Client: The target is a DUF4258 domain-containing protein from the Microgenomates group.

Target sequence: MNNKYGGLIWTDHVLSRMQERDIKQSDVLAAWRNPDSSRYNRSKRNWTYIRDFGKQKIGIIAKKNENNEWIMLSVWLKE

Starting minibinder: SARDRRRVARFWDLYSNILVEALAMEQRGASRRNQRAFERFARRSRRAVRRQASEVEDEEEVRLVVRIVEDLFEFVRRSFEREERRRRQ

Structure prediction before any mutation:
């Protein structure tokens, strides 16, 4: 899995978690591009995106750096 | 219920706060002082998670948040271990 993929920056924590939980970058990218919901956390200035694929939901916490690049901080899968 | 949805939202906000601080501690490196500070932080964080979890009725959501908090802490510990191995080599 690549630290730069789909125009996003993926942290080592996210990649490690995805490998251990067998979460594919392509599935996370699909959730990122077409989320079902989004929520902003004012305290930490980051965003939560969720997509429901039917059999599973993928959740994402991400933030935008000062260069307008999106950094993936956390990813989870809920079946 | 609307009440439980608010409690779930607070629970996720707690996770977001833990996430940011744990990653900041990971970036400080594997000094003995920082690892001790991280373990104190992890203990406080687990207590906070347990307290809020007891108020949330959605058991699946509780299990999910608990799991990802533990995954985060394991990542930080592994990062410290890798850095320590590099220093010894």
């Amino acid at each position: 899995m690549n630290n730069k993929y789909g125009g996003l920056i993926w942290t080592d924590h996210v990649l490690s978690r995805m490998q251990e939980r067998d979460i594919k970058q392509s599935d996370v990218l699909a959730a990122w591009r077409n989320p079902d919901s989004s929520r902003y956390n004012r305290s930490k200035r980051n965003w939560t995106y969720i997509r429901d694929f039917g059999k599973q939901k993928i959740g994402i916490i991400a933030k935008k750096n000062e260069n307008n690049e999106w950094i993936m901080l956390s990813v989870w899968l809920k079946e | 219920s609307a009440r439980d949805r608010r409690r779930v939202a607070r629970f996720w906000d707690l996770y977001s706060n833990i996430l940011v601080e744990a990653l900041a501690m990971e970036q400080r490196g594997a000094s003995r002082r920082n690892q001790r500070a991280f373990e104190r932080f992890a203990r406080r964080s687990r207590r906070a998670v347990r307290r809020q979890a007891s108020e949330v009725e959605d058991e699946e959501e509780v299990r999910l948040v608990v799991r990802i908090v533990e995954d985060l802490f394991e990542f930080v510990r592994r990062s410290f271990e890798r850095e320590e191995r590099r220093r010894r080599q």

Consultant: All structures and binding changes discussed here are computed, not measured in a lab.

Client: What does I68L do?

Consultant: It is predicted to improve binding. In the binder's third helix, Ile68 rests against target Trp76, while leucine also reaches target Arg17. Branching farther from the backbone may suit this spot, although some neighboring binder contacts are lost. The edit is kept.

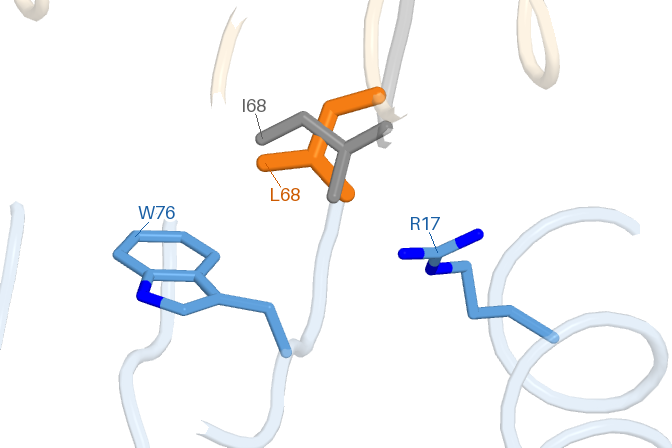
I68L beside target Arg17 and Trp76, with the old side chain gray, the new one orange and target residues blue. Dashes in these pictures mark polar contacts in a single prediction; the description keeps to bonds found in a majority of the models.

Client: What about adding R32P/E60S/F75Y?

Consultant: Predicted binding is stronger, so all three carry forward. In the third helix, Ser60 hydrogen-bonds to target Lys78, which glutamate only grazed. Tyr75 lies against target Asp12 and His13, as phenylalanine did. Position 32, in the second helix, has no steady target contact either way. The new hydrogen bond may help, but no edit can be credited alone.

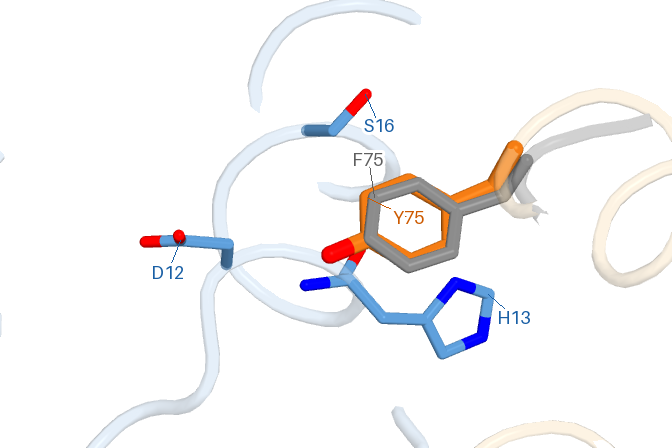
F75Y with target Asp12, His13 and Ser16.

Client: And V8A/W12M/E83A?

Consultant: This candidate is predicted to improve binding and becomes the best design so far. In the first helix, Met12 takes over tryptophan's contact with target Trp76, while positions 8 and 83 stay off the interface. Binder Ala9 and Asp13 now nestle against target Arg39. Perhaps slimmer side chains let the helix settle closer, though the edits' contributions cannot be separated.

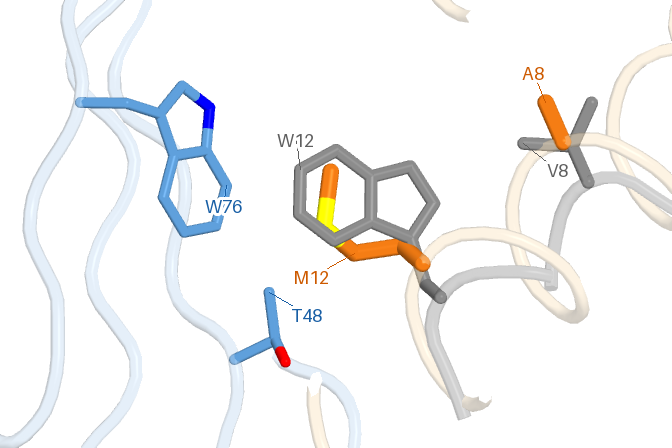
W12M and V8A with target Thr48 and Trp76.

Client: How does R10A fare?

Consultant: Predicted binding is essentially unchanged. Neither side chain at this first-helix position makes lasting contact with the target, and Arg10 stays.

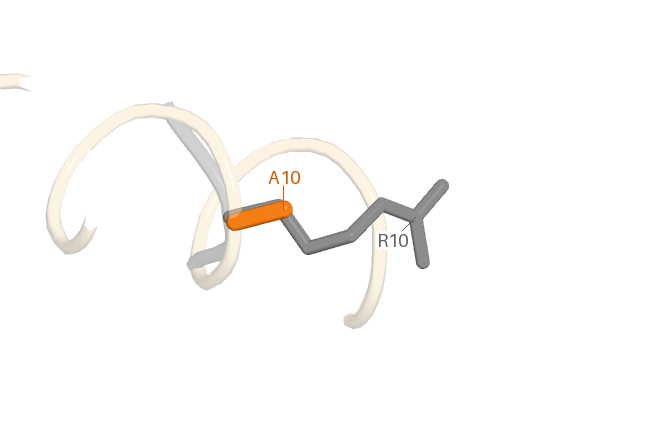
R10A, with no target residue near enough to draw.

Client: What happens with D71N?

Consultant: It is predicted to impair binding severely and is dropped. Asp71, in the third helix, forms salt bridges with target Arg17 and Arg21. Asparagine is similar in size but neutral, and merely leans on Arg17. That suggests the negative charge is what matters here.

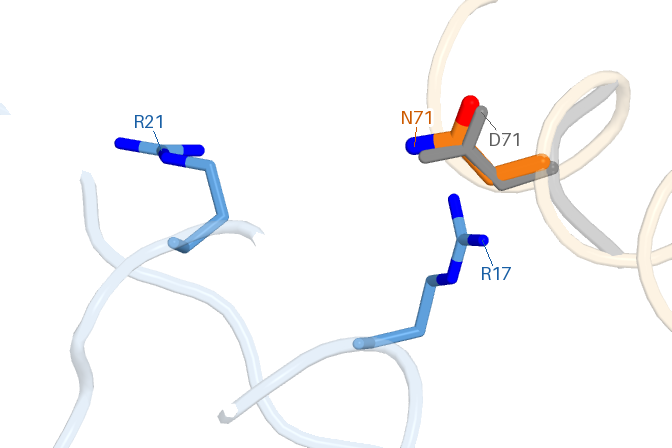
D71N with target Arg17 and Arg21.

Client: How about Y15F/Y75F/R78E?

Consultant: Predicted binding is much weaker, and the binder docks differently. Its Tyr15, in the first helix, lay against target Ile61 and Ser74 and hydrogen-bonded to the serine. Phenylalanine lacks the hydroxyl and sits by target Tyr49 and Ile61. Phe75 trades target Asp12 for Leu73 while keeping His13, and Glu78 hydrogen-bonds to that histidine, where arginine had no steady partner. With the whole arrangement altered, the cause is unclear. None is kept.

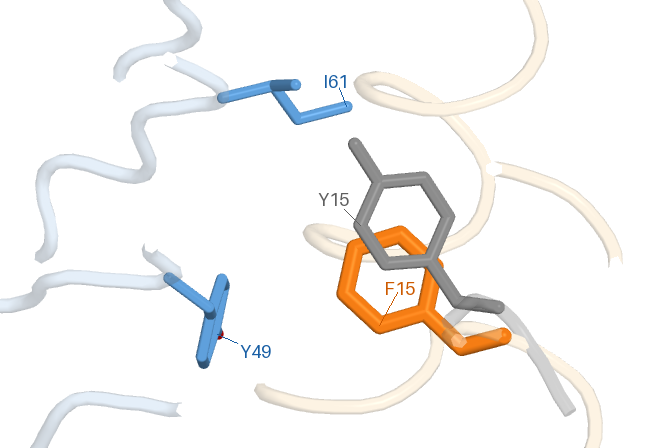
Y15F with target Tyr49 and Ile61, the earlier binder overlaid on this candidate's pose.

Client: And Y15F/N17R/D71Y?

Consultant: These are predicted to impair binding greatly, leaving no reliable placement for the binder. They remove Tyr15's hydroxyl and Asp71's charge, and replace first-helix Asn17, which hydrogen-bonds to target Asn41 and touches target Lys44. Arginine might repel that lysine, but losing Asp71 could be enough by itself. The set is discarded.

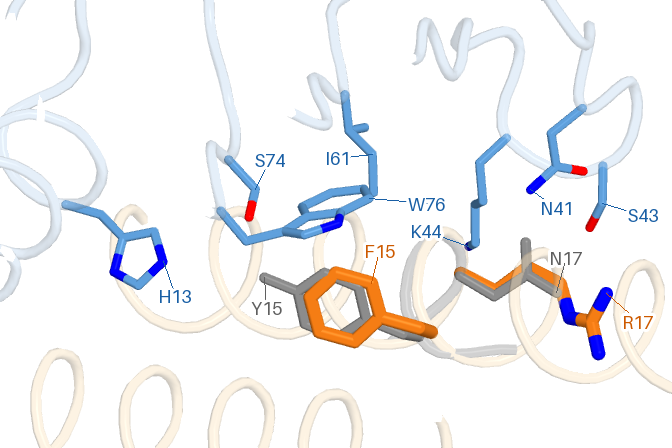
Y15F and N17R overlaid on the earlier pose, near target Asn41, Lys44, Ile61 and Ser74.

Client: What comes of A9L/D13P/N17D?

Consultant: Predicted binding is far weaker, with no trustworthy bound structure, so these go too. Binder Ala9 and Asp13 both met target Arg39, the aspartate through a salt bridge. Leucine might crowd that spot and proline tends to break helices, but Asn17 changes as well, so blame cannot be assigned.

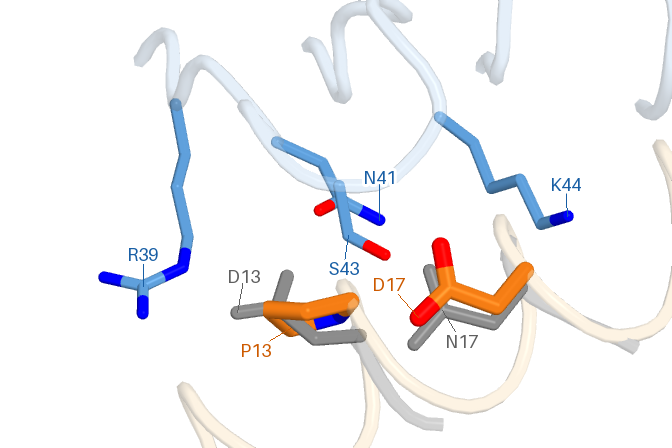
N17D and D13P overlaid on the earlier pose, near target Arg39, Asn41 and Lys44.

Client: What about L68F/D71S/R78D?

Consultant: The trio is predicted to impair binding sharply and is set aside. The binder's position becomes uncertain. Serine cannot reproduce Asp71's salt bridges, and phenylalanine adds bulk where Leu68 met target Trp76. Binder Arg78 had no steady contact to lose. The missing charge at 71 is again a plausible cause.

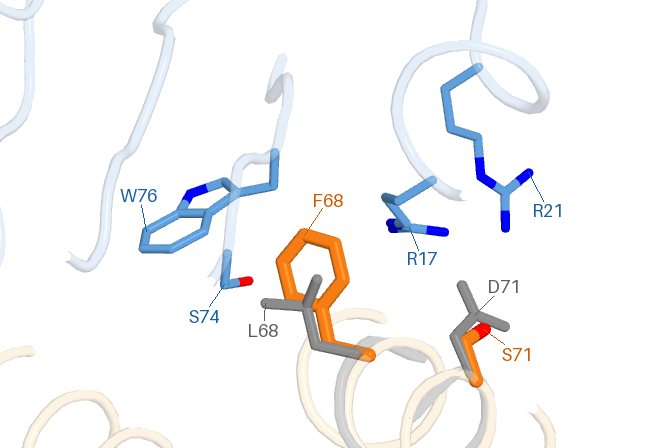
D71S and L68F overlaid on the earlier pose, near target Arg17, Arg21 and Trp76.

Client: And S60A/L68Y/Y75Q?

Consultant: Predicted binding is much weaker, in a different orientation. Ala60 loses the hydrogen bond to target Lys78. Tyr68 leaves target Trp76 for Asn41, Lys44, Asn46 and Ile61, hydrogen-bonding to Asn46. Gln75 abandons target Asp12 and His13 to bond with Arg39. The new contacts apparently do not make up for the old, and the edits are dropped.

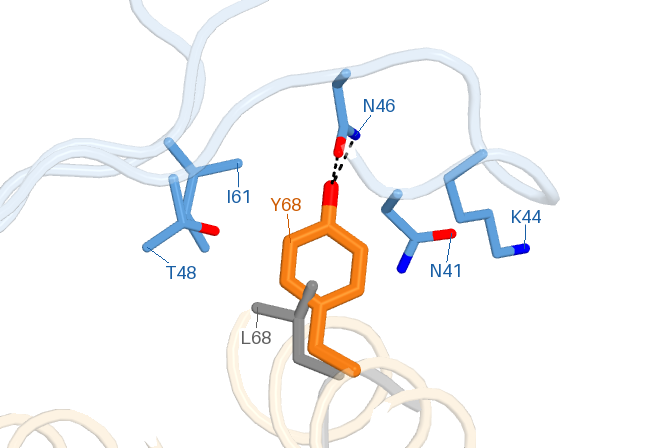
L68Y with target Asn41, Lys44, Asn46 and Ile61, the earlier binder overlaid on this candidate's pose.

Client: What does D13E do?

Consultant: It leaves predicted binding about the same. The longer side chain gives up the salt bridge to target Arg39 and touches target Asn41, while binder Leu23 picks up target Leu73. That bridge seems replaceable, but Asp13 stays.

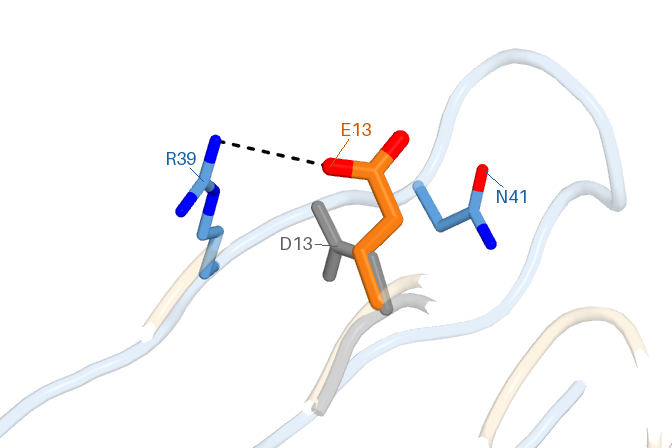
D13E with target Arg39 and Asn41.

Client: And L23D?

Consultant: Predicted binding becomes far weaker, with no dependable docking. Leu23, in the first helix, rests against target His13. Aspartate probably loses that nonpolar contact and brings a charge that is costly to bury. Leucine remains.

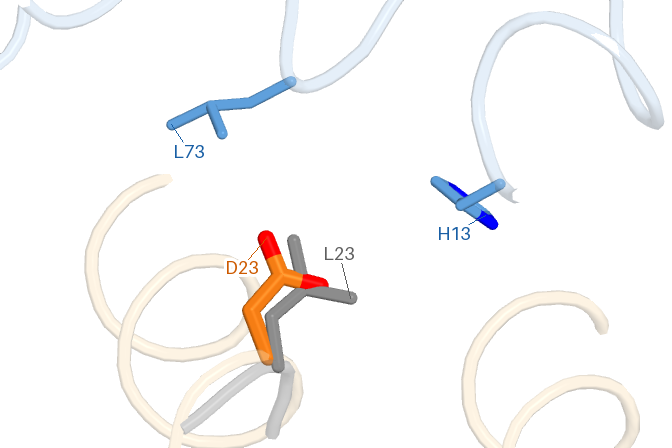
L23D overlaid on the earlier pose, near target His13 and Leu73.

Client: How does N17D fare alone?

Consultant: It is predicted to impair binding heavily, so Asn17 stays. Aspartate keeps both the hydrogen bond to target Asn41 and the contact with target Lys44. Binder Asp13 loses its packing against target Arg39, but that was tolerated in D13E. The contacts do not explain this result.

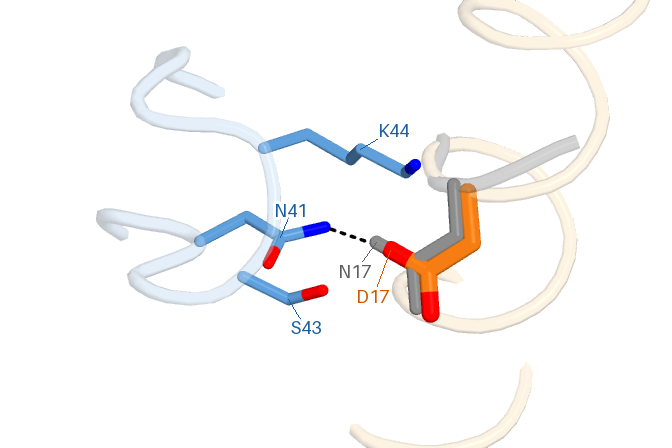
N17D with target Asn41, Ser43 and Lys44.

Client: What about Y15F/L23R/E61H?

Consultant: Predicted binding is much weaker, and the binder shifts so that none of these positions holds onto the target. Gone are Tyr15's contacts with target Ile61 and Ser74, Leu23's with target His13, and third-helix Glu61's salt bridge to target Lys78. Any of these losses could matter, and the set is discarded.

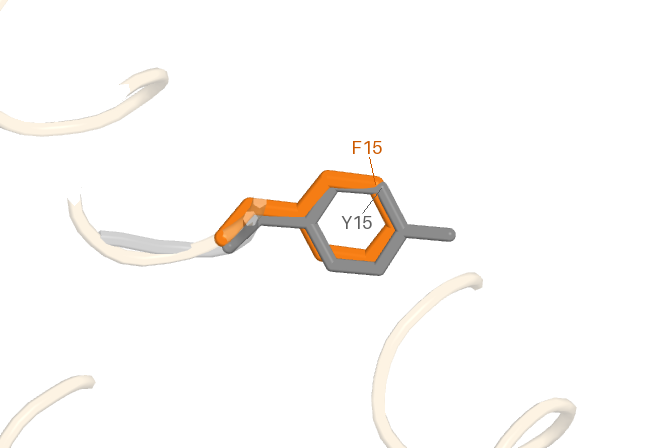
Y15F with the earlier binder overlaid on this candidate's pose, and no target residue near enough to draw.

Client: And R67G?

Consultant: This is predicted to improve binding and is carried forward. Arg67, in the third helix, pressed against target Arg21, putting like charges together. Glycine makes no steady contact, and binder Leu23 gains target Leu73. Relieving the repulsion probably outweighs glycine's usual cost in a helix.

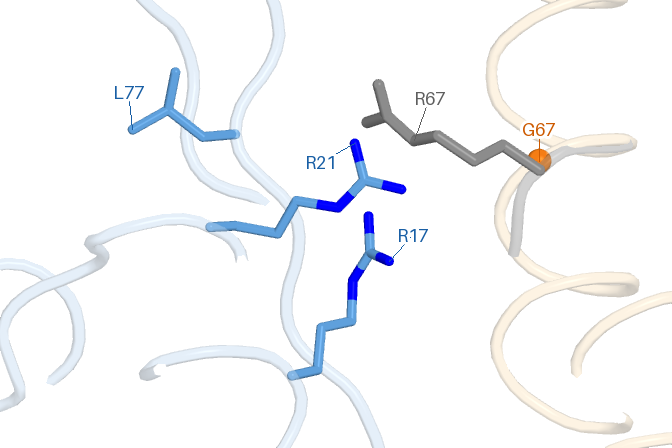
R67G with target Arg17, Arg21 and Leu77.

Client: What happens with M12Y/N17L/L23T?

Consultant: Predicted binding is far weaker, and no convincing complex emerges. Tyrosine replaces flexible Met12 against target Trp76, leucine cannot make Asn17's hydrogen bond to target Asn41, and threonine offers target His13 and Leu73 less nonpolar surface than Leu23. Their separate effects are unknown, and none is retained.

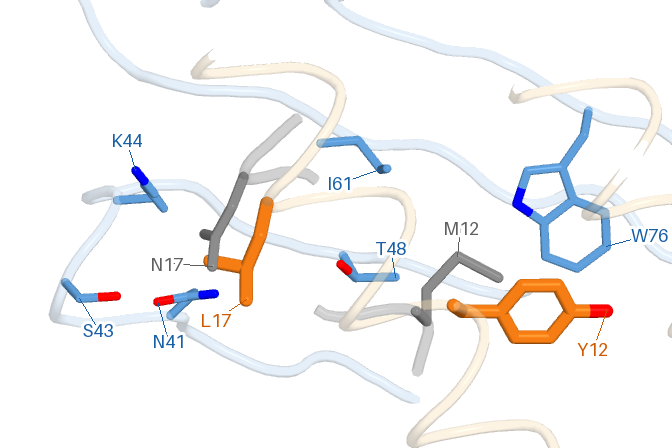
N17L and M12Y near target Asn41, Lys44, Ile61 and Trp76.

Client: And A9E/S16Q/Y75N?

Consultant: They are predicted to impair binding greatly and are dropped. Glu9 only brushes target Arg39, where alanine sat snugly. First-helix Ser16 hydrogen-bonded to target Asn41 and Asn46, whereas glutamine keeps only the Asn41 bond, and binder Asn17 loses its own. Asn75 bonds to target Ser16 but forfeits tyrosine's contact with target Asp12 and His13, including a bond to the histidine's backbone. Both patches seem disturbed.

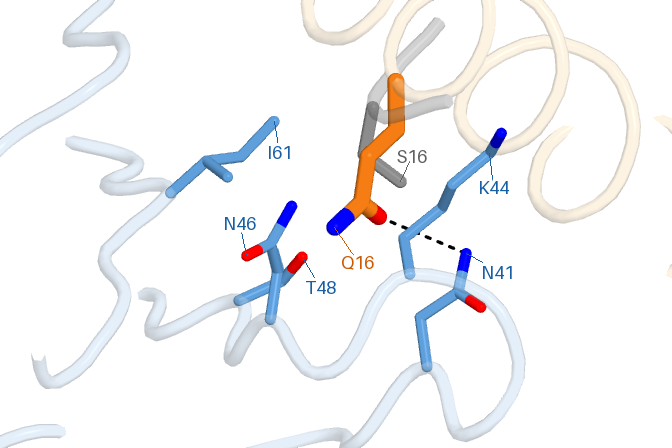
S16Q with target Asn41, Lys44, Asn46 and Ile61.

Client: Which design is best overall?

Consultant: The one carrying V8A/W12M/R32P/E60S/R67G/I68L/F75Y/E83A. Its predicted binding is far stronger than the starting design's, and its interface is modelled with confidence.

Final sequence: SARDRRRAARFMDLYSNILVEALAMEQRGASPRNQRAFERFARRSRRAVRRQASEVEDESEVRLVVGLVEDLFEYVRRSFERAERRRRQ

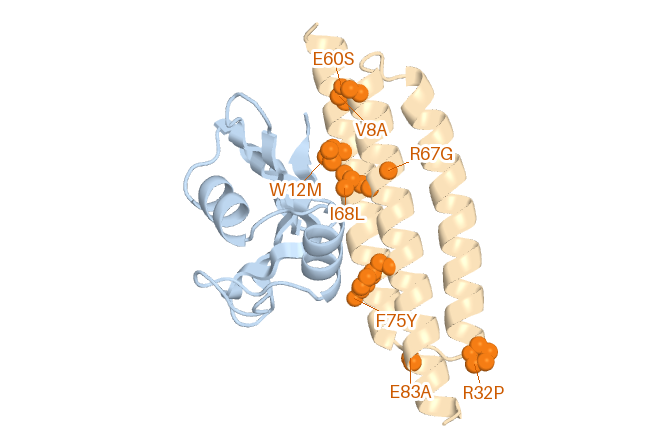
The final complex, with the target pale blue, the binder pale orange and side chains that differ from the start as orange spheres.

Client: So what does this target want from a binder?

Consultant: The predictions favor a binder that engages it through the first and third helices. The clearest preferences are negatively charged Asp71 facing target Arg17 and Arg21, nonpolar Leu23 against target His13 and Leu73, neutral Asn17 by target Asn41, and Leu68 against target Trp76.

Other features appear in the best design but were never changed alone. Binder Met12 and Leu64 also cover target Trp76, while Tyr15 and Leu19 cover target Ile61 and Ser74. Small, polar Ser16 bonds to target Asn41 and Asn46, aromatic Tyr75 lies on target Asp12 and His13, and Ser60 and Glu61 hold target Lys78.

Binder position 10 tolerates alanine, and 13 takes either acidic residue. The predictions argue against arginine at 67 beside target Arg21, neutralizing position 71, and aspartate at 17 or 23.